Refining a minibinder against a peptidase domain protein

The target was a peptidase S24/S26A/S26B/S26C domain-containing protein from Erythrobacteraceae, possibly just one domain of it.

Target sequence: MFGFSISRVRGTSLAPQLPHGSIVLFRRRKGLARGDIVLVDHPELGRIVRKITTVGRRGNVYLAGMARDETSEEPSSRIARELVRGVKFGKLF

Starting binder: DLEGMSEAELRRRARAIFRLLEPLMRRIEARMRRRGASAEARRRFRASVDATRSAFRKVRNRRSFRAFKEAVIEFVDDFSGLSQ

All structures and outcomes here were computed, not measured.

The first step swapped Arg13→Gln, Leu20→Ile, Arg27→His and Ser80→Arg in the binder, and predicted binding declined sharply. Arg27, in helix 1, had hydrogen-bonded to the backbone of target Phe4, while Ser80, in helix 3, had rested against target Ile6. Histidine may have been too short for the first job or arginine too bulky for the second, but no reliable pose emerged. The starting design remained the current lead.

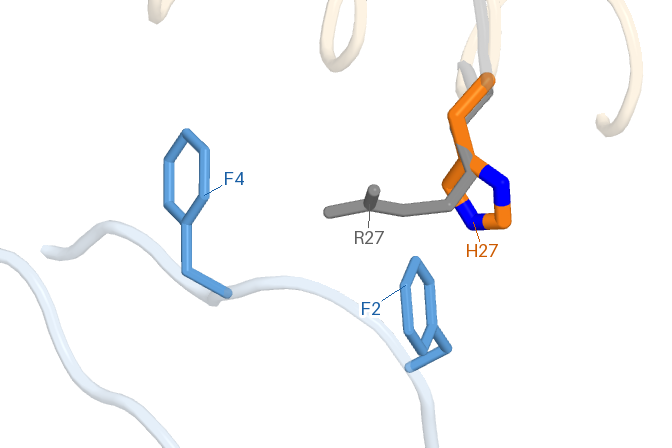
Arg27→His near target Phe2 and Phe4, overlaid on the earlier pose, with the old side chain gray, the new one orange and target residues blue. Here and below, any dashes link polar atoms that lie close in one sampled model; only those that persist from model to model count as bonds in the text.

Carrying Arg13→Val and Phe65→Arg, the binder was predicted to be weaker than the current lead. Arg13 had only grazed target Leu92, but Phe65, in helix 3, had lain against target Phe93. The new pose was uncertain, though trading an aromatic ring for a charge plausibly spoiled that nonpolar contact.

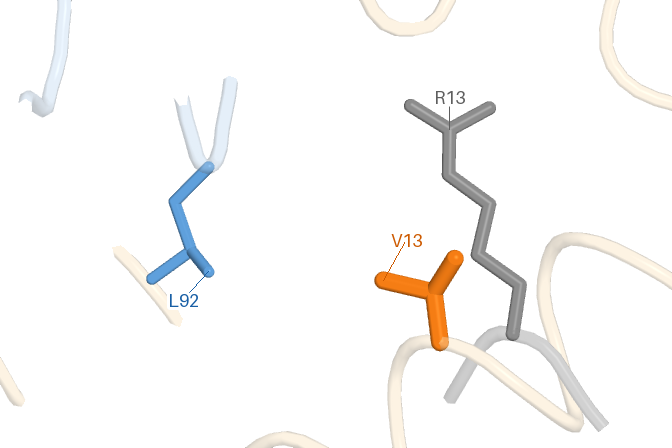
Arg13→Val near target Leu92, overlaid on the earlier pose.

Next came Arg13→Leu and Val72→Tyr, with much looser binding predicted. Val72 had also touched target Phe93, and a tyrosine may not have fitted the space a valine filled. With no dependable pose, that remained an inference.

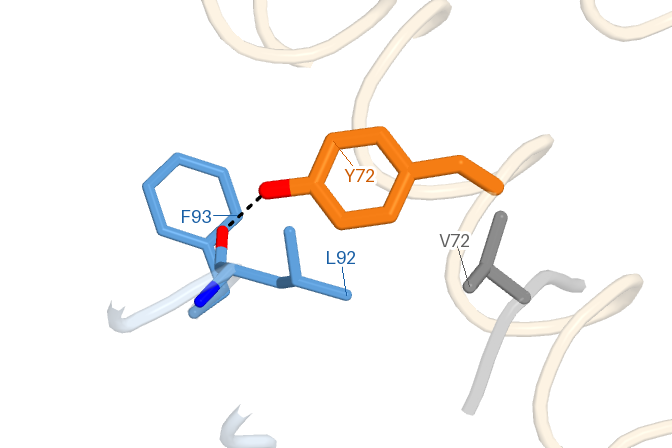
Val72→Tyr beside target Leu92 and Phe93.

Arg13→Lys, Ile17→Tyr, Val76→Ile and Gln84→Arg together brought a large predicted impairment, and the binder could not be placed reliably. Ile17 had covered target Leu92 and Phe93, and Val76 had met target Ile6 and Ile23. Gln84, in the binder's tail, had lain against target Arg47, so an arginine there may have been repelled.

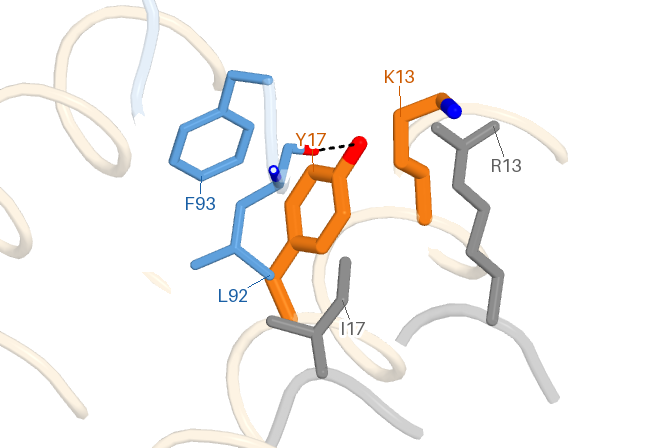
Ile17→Tyr and Arg13→Lys beside target Leu92 and Phe93.

The next step made Ile17→Phe and Leu24→Asn, both in helix 1, and predicted binding was essentially unchanged. The pose shifted. Phe17 reached target Ile23, Leu25, Lys91 and Leu92, and position 24 moved from target Ile6 to Phe4. Binder Leu2 and Leu20 gained contacts, while Arg27 lost its hydrogen bond and Val72 left target Phe93. Gains and losses apparently cancelled, and the swaps were not kept.

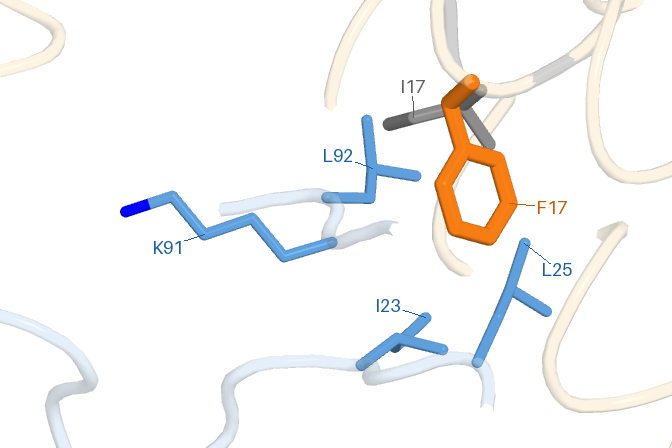
Ile17→Phe among target Ile23, Leu25, Lys91 and Leu92, with the old binder overlaid on the new pose.

With Phe65→Leu and Asp77→Ala, the binder was expected to be weaker than the current lead. Asp77, in helix 3, had formed a salt bridge with target Arg8, which alanine cannot make, and leucine offered target Phe93 less surface than phenylalanine. Either could have mattered, and no trustworthy pose was found.

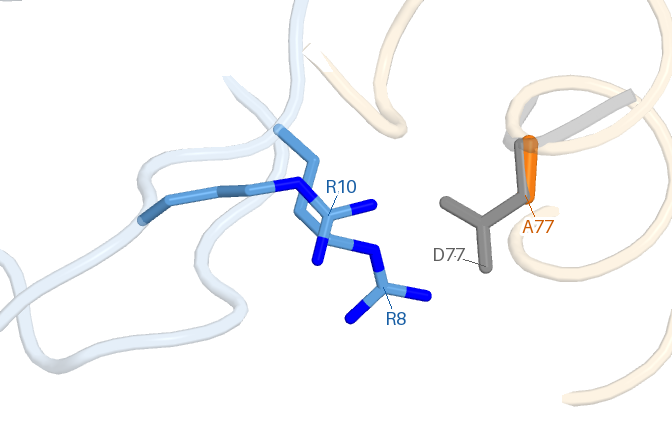
Asp77→Ala near target Arg8 and Arg10, overlaid on the earlier pose.

Leu20→Met and Ile73→Asn followed, and the prediction was far looser binding. Leu20 had only brushed target Phe4, Leu25 and Leu92, whereas Ile73 had sat against target Ile23. The pose was unresolved, but a polar amide is a poor partner for isoleucine, making Asn73 a reasonable suspect.

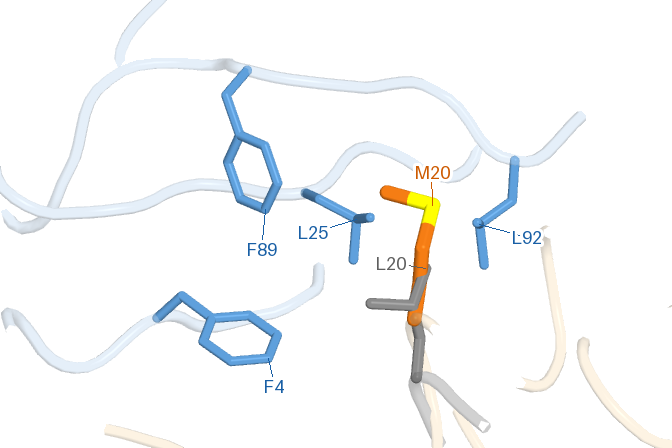
Leu20→Met near target Phe4, Leu25, Phe89 and Leu92.

Ile73→Tyr and Val76→Tyr were a predicted wash. Tyr73 still met target Ile23, while Tyr76 lay along target Ser5 and Ile6 and hydrogen-bonded to the latter's backbone. The binder shifted, bringing its Leu20 and Pro23 onto target Phe89 but breaking Arg27's hydrogen bond and Asp77's salt bridge. The rings seemed to fit only at the cost of existing contacts, and the starting design stayed the current lead.

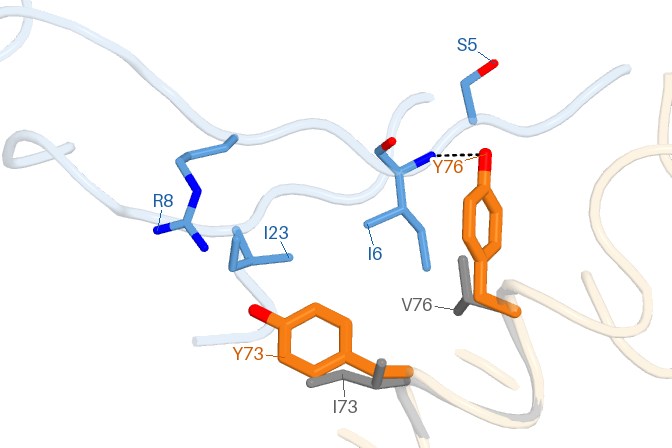
Val76→Tyr and Ile73→Tyr near target Ser5, Ile6, Arg8 and Ile23, with the old binder overlaid on the new pose.

The following step made Leu20→Ile, Pro23→Phe, Leu24→Phe and Gln84→Asp, and predicted binding improved greatly. Ile20 settled against target Leu25 and Leu92. Phe23 reached target Phe4, where proline had made no steady contact. Leu24 had touched target Ile6, but Phe24 spread across target Phe4, Ser5, Ile6 and Leu25. Asp84 turned a simple contact with target Arg47 into a salt bridge.

Broader nonpolar burial and a matched charge probably outweighed the loss of Arg27's hydrogen bond, although no single swap could take the credit. All four were carried forward in the current lead.

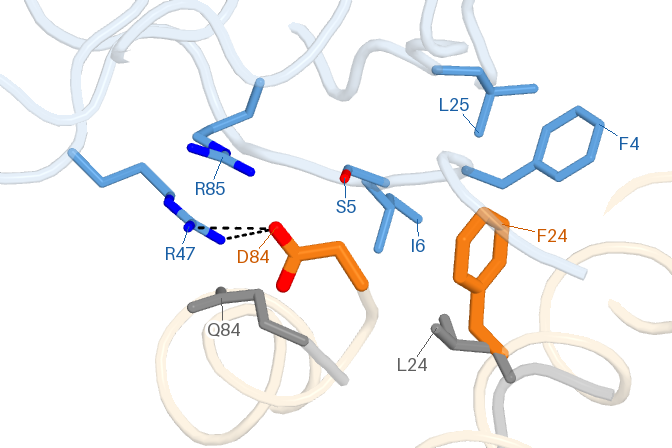
Gln84→Asp and Leu24→Phe with target Phe4, Ser5, Ile6, Leu25, Arg47 and Arg85.

Carrying Arg13→Gln and Ser83→Leu, the binder was predicted to be stronger than the current lead. Gln13 made no steady contact, and Leu83 only skimmed target Phe4, Ser5 and Ile6, as serine had, while also brushing Phe2. Binder Ile73 gained contact with target Phe93 as Phe65 and Phe68 lost it. These modest changes did not clearly explain the gain, but both swaps were kept.

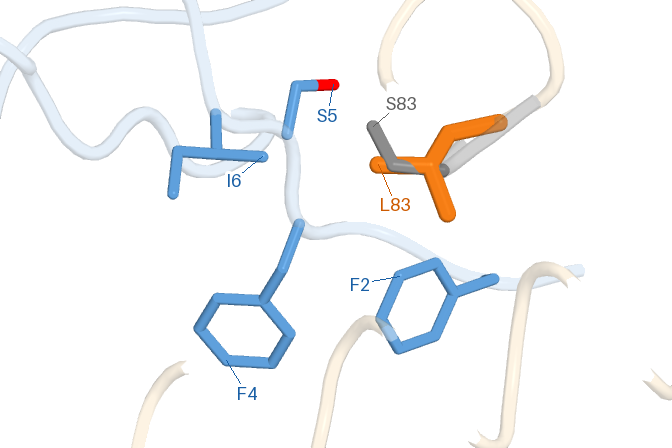
Ser83→Leu near target Phe2, Phe4, Ser5 and Ile6.

Then came Val76→Glu and Leu83→Glu, with much looser binding predicted. Val76 had touched target Ile6, Ser7 and Ile23, of which Glu76 kept only Ile6. Glu83 hydrogen-bonded to target Ser5, but binder Ser80 slipped off target Ile6. One new hydrogen bond probably could not pay for placing charges against a largely nonpolar surface.

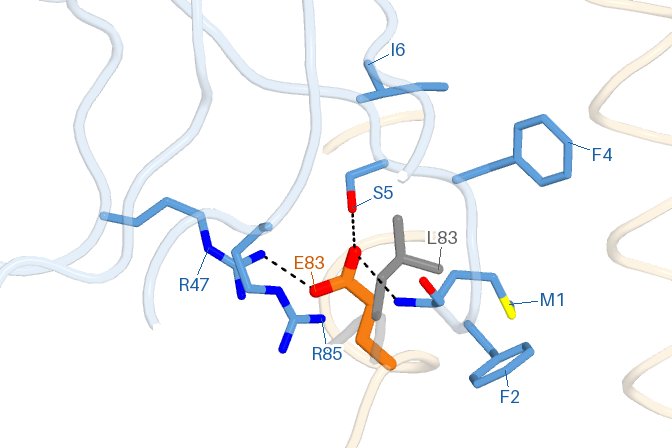
Leu83→Glu near target Met1, Phe2, Phe4, Ser5, Ile6, Arg47 and Arg85.

Lys69→Met, Ile73→Phe, Val76→Met and Ser80→Thr gave a large predicted impairment and no reliable pose. These helix 3 positions had run from target Phe93 across Ile23 to Ile6, whose backbone Ser80 hydrogen-bonded in the current lead. Enlarging several neighbors at once may have disturbed that fit.

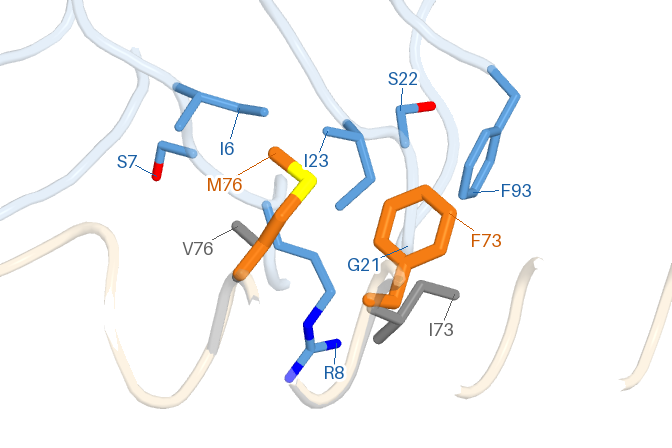
Ile73→Phe and Val76→Met near target Ile6, Ser7, Arg8, Ile23 and Phe93, overlaid on the earlier pose.

Another step made Phe23→Leu and Ser80→Asn, and predicted binding fell steeply. Phe23 had lain against target Phe2 and Phe4, and leucine offered them no ring. Asparagine can hydrogen-bond, but may have been too large for serine's place beside target Ile6. The pose was too uncertain to test either idea.

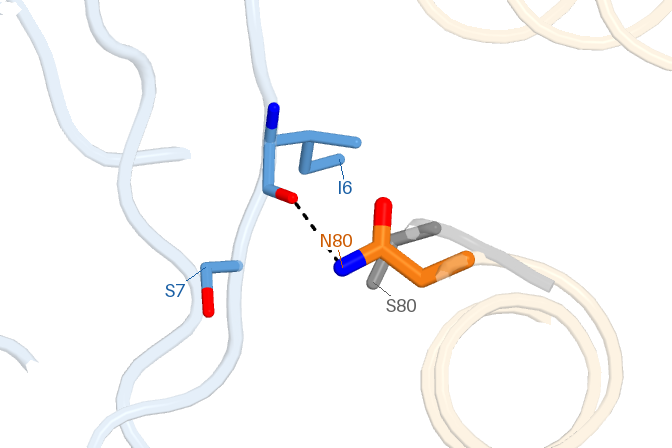
Ser80→Asn beside target Ile6 and Ser7.

With Val76→Ile and Ser80→Asp, the binder was expected to be far weaker than the current lead. Ile76 kept target Ile6 and Ile23 but lost Ser7. Asp80 formed a salt bridge with target Arg10, giving up serine's contact and backbone hydrogen bond with target Ile6. The new charge pair apparently could not replace that close fit.

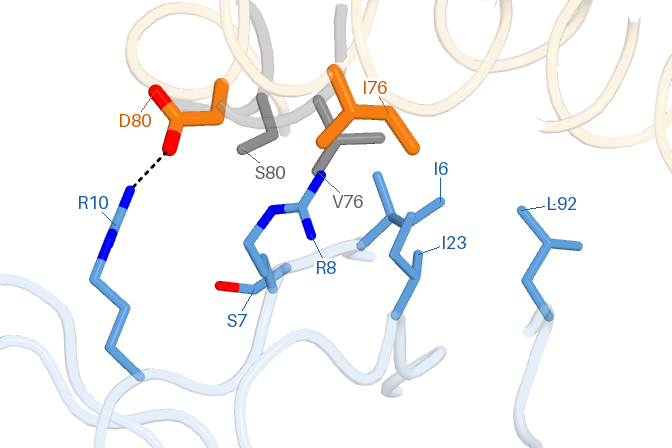
Val76→Ile and Ser80→Asp near target Ile6, Ser7, Arg8, Arg10, Ile23 and Leu92.

Phe23→His and Asp77→Leu came next, and the model pointed to much looser binding. His23 left target Phe2 and Phe4 for Met1, hydrogen-bonding to its backbone. Leu77 still touched target Arg8 but lacked aspartate's salt bridges to Arg8 and Arg10. Backbone hydrogen bonds gained by binder Arg27 and Leu83 seemed not to offset the lost aromatic contacts and charge pairs.

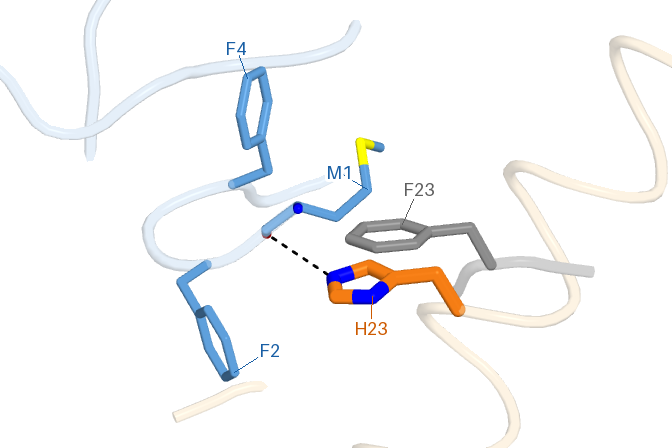
Phe23→His near target Met1, Phe2 and Phe4.

Phe24→His and Ile73→Leu produced a large predicted impairment, with no dependable pose. Phe24 had covered target Phe2, Phe4, Ser5, Ile6 and Leu25, a patch that a smaller, more polar ring probably suited less well. Leucine's different branching may also have loosened position 73's fit against target Arg8, Ile23 and Phe93.

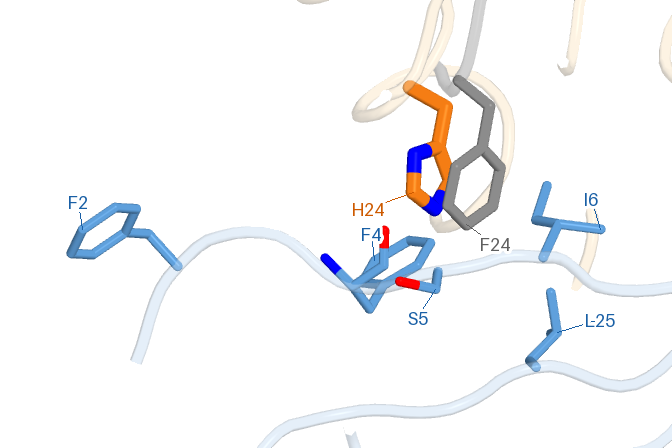
Phe24→His among target Phe2, Phe4, Ser5, Ile6 and Leu25.

A further step restored two starting residues with Gln13→Arg and Ile20→Leu, and predicted binding declined. Arg13 again grazed target Leu92, while Leu20 kept Leu92 but lost target Leu25. Binder Phe65 also replaced Ile73 against target Phe93. Isoleucine's shape may have suited position 20 better, though the paired swap left that unproven.

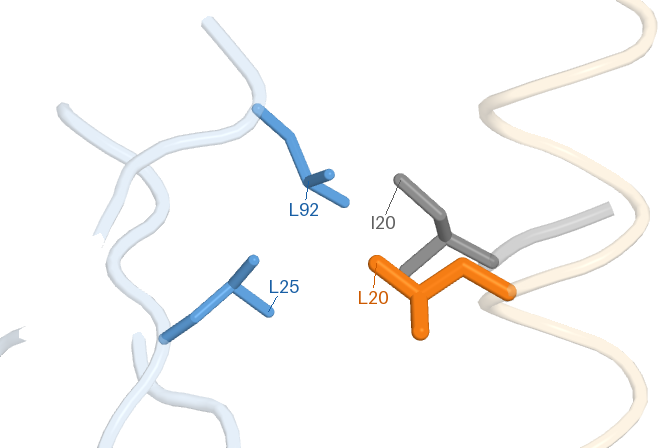
Ile20→Leu beside target Leu25 and Leu92.

Carrying Ile17→His, Ile20→Phe, Val72→Thr and Val76→Ile, the binder was predicted to be weaker than the current lead. His17 added a hydrogen bond to the backbone of target Phe93, Phe20 additionally reached target Phe89, and Thr72 stayed on Phe93. However, Ile76 and binder Ile73 both came off target Ile23. Uncovering that nonpolar residue may have cost more than the additions returned.

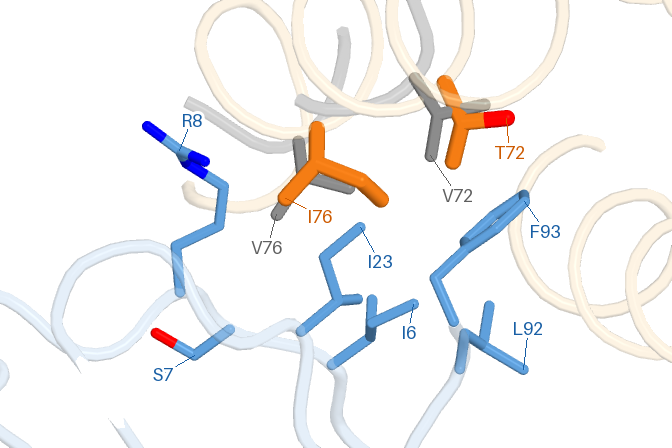
Val76→Ile and Val72→Thr near target Ile6, Ser7, Arg8, Ile23, Leu92 and Phe93.

Next were Arg27→Gln and Lys69→Gln, with tighter binding predicted. Position 27 still touched target Phe2 and position 69 still touched target Phe93, so the contacts did not explain the gain. Shedding positive charge may have helped near an arginine-rich target. Both swaps were kept.

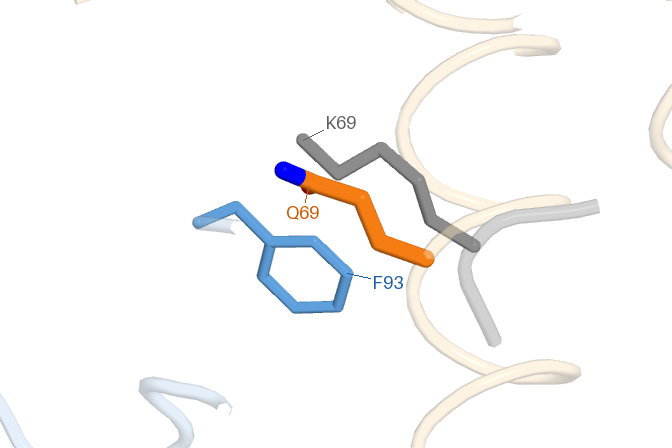
Lys69→Gln beside target Phe93.

That design was the best overall, with a confidently modelled interface and far better predicted binding than the start. It carried Arg13→Gln, Leu20→Ile, Pro23→Phe, Leu24→Phe, Arg27→Gln, Lys69→Gln, Ser83→Leu and Gln84→Asp.

Final binder: DLEGMSEAELRRQARAIFRILEFFMRQIEARMRRRGASAEARRRFRASVDATRSAFRKVRNRRSFRAFQEAVIEFVDDFSGLLD

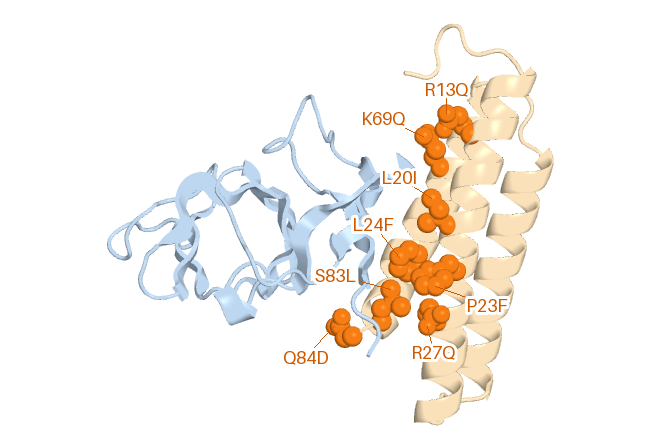
The whole final complex, with the target pale blue, the binder pale orange and side chains that differ from the start as orange spheres.

Against this target, the predictions favored broad nonpolar coverage of its strands and the loop residue Phe2. On helix 1, that meant phenylalanine at 23 against target Phe2, phenylalanine at 24 across target Phe2, Phe4, Ile6 and Leu25, and isoleucines at 17 and 20 over target Leu25, Leu92 and Phe93. On helix 3, compact branched side chains at 72, 73 and 76 covered target Phe93, Ile23 and Ile6, and leucine at 83 met target Phe2.

The favored polar residues had specific partners. A small serine at 80 hydrogen-bonded to the backbone of target Ile6, aspartate at 77 paired with target Arg8 and Arg10, and aspartate at 84 paired with target Arg47 and Arg85. Neutral glutamines were preferred to the original positive charges at 13, 27 and 69.

The predictions argued against enlarging position 80, removing the acid at 77, replacing the phenylalanines at 23 and 24, or putting charges on the nonpolar face. Extra bulk at 72, 73 or 76 never came with a gain. Because swaps came in groups, these preferences were inferred from combinations, which also showed that a new hydrogen bond or salt bridge was no assurance of better predicted binding when existing contacts were lost.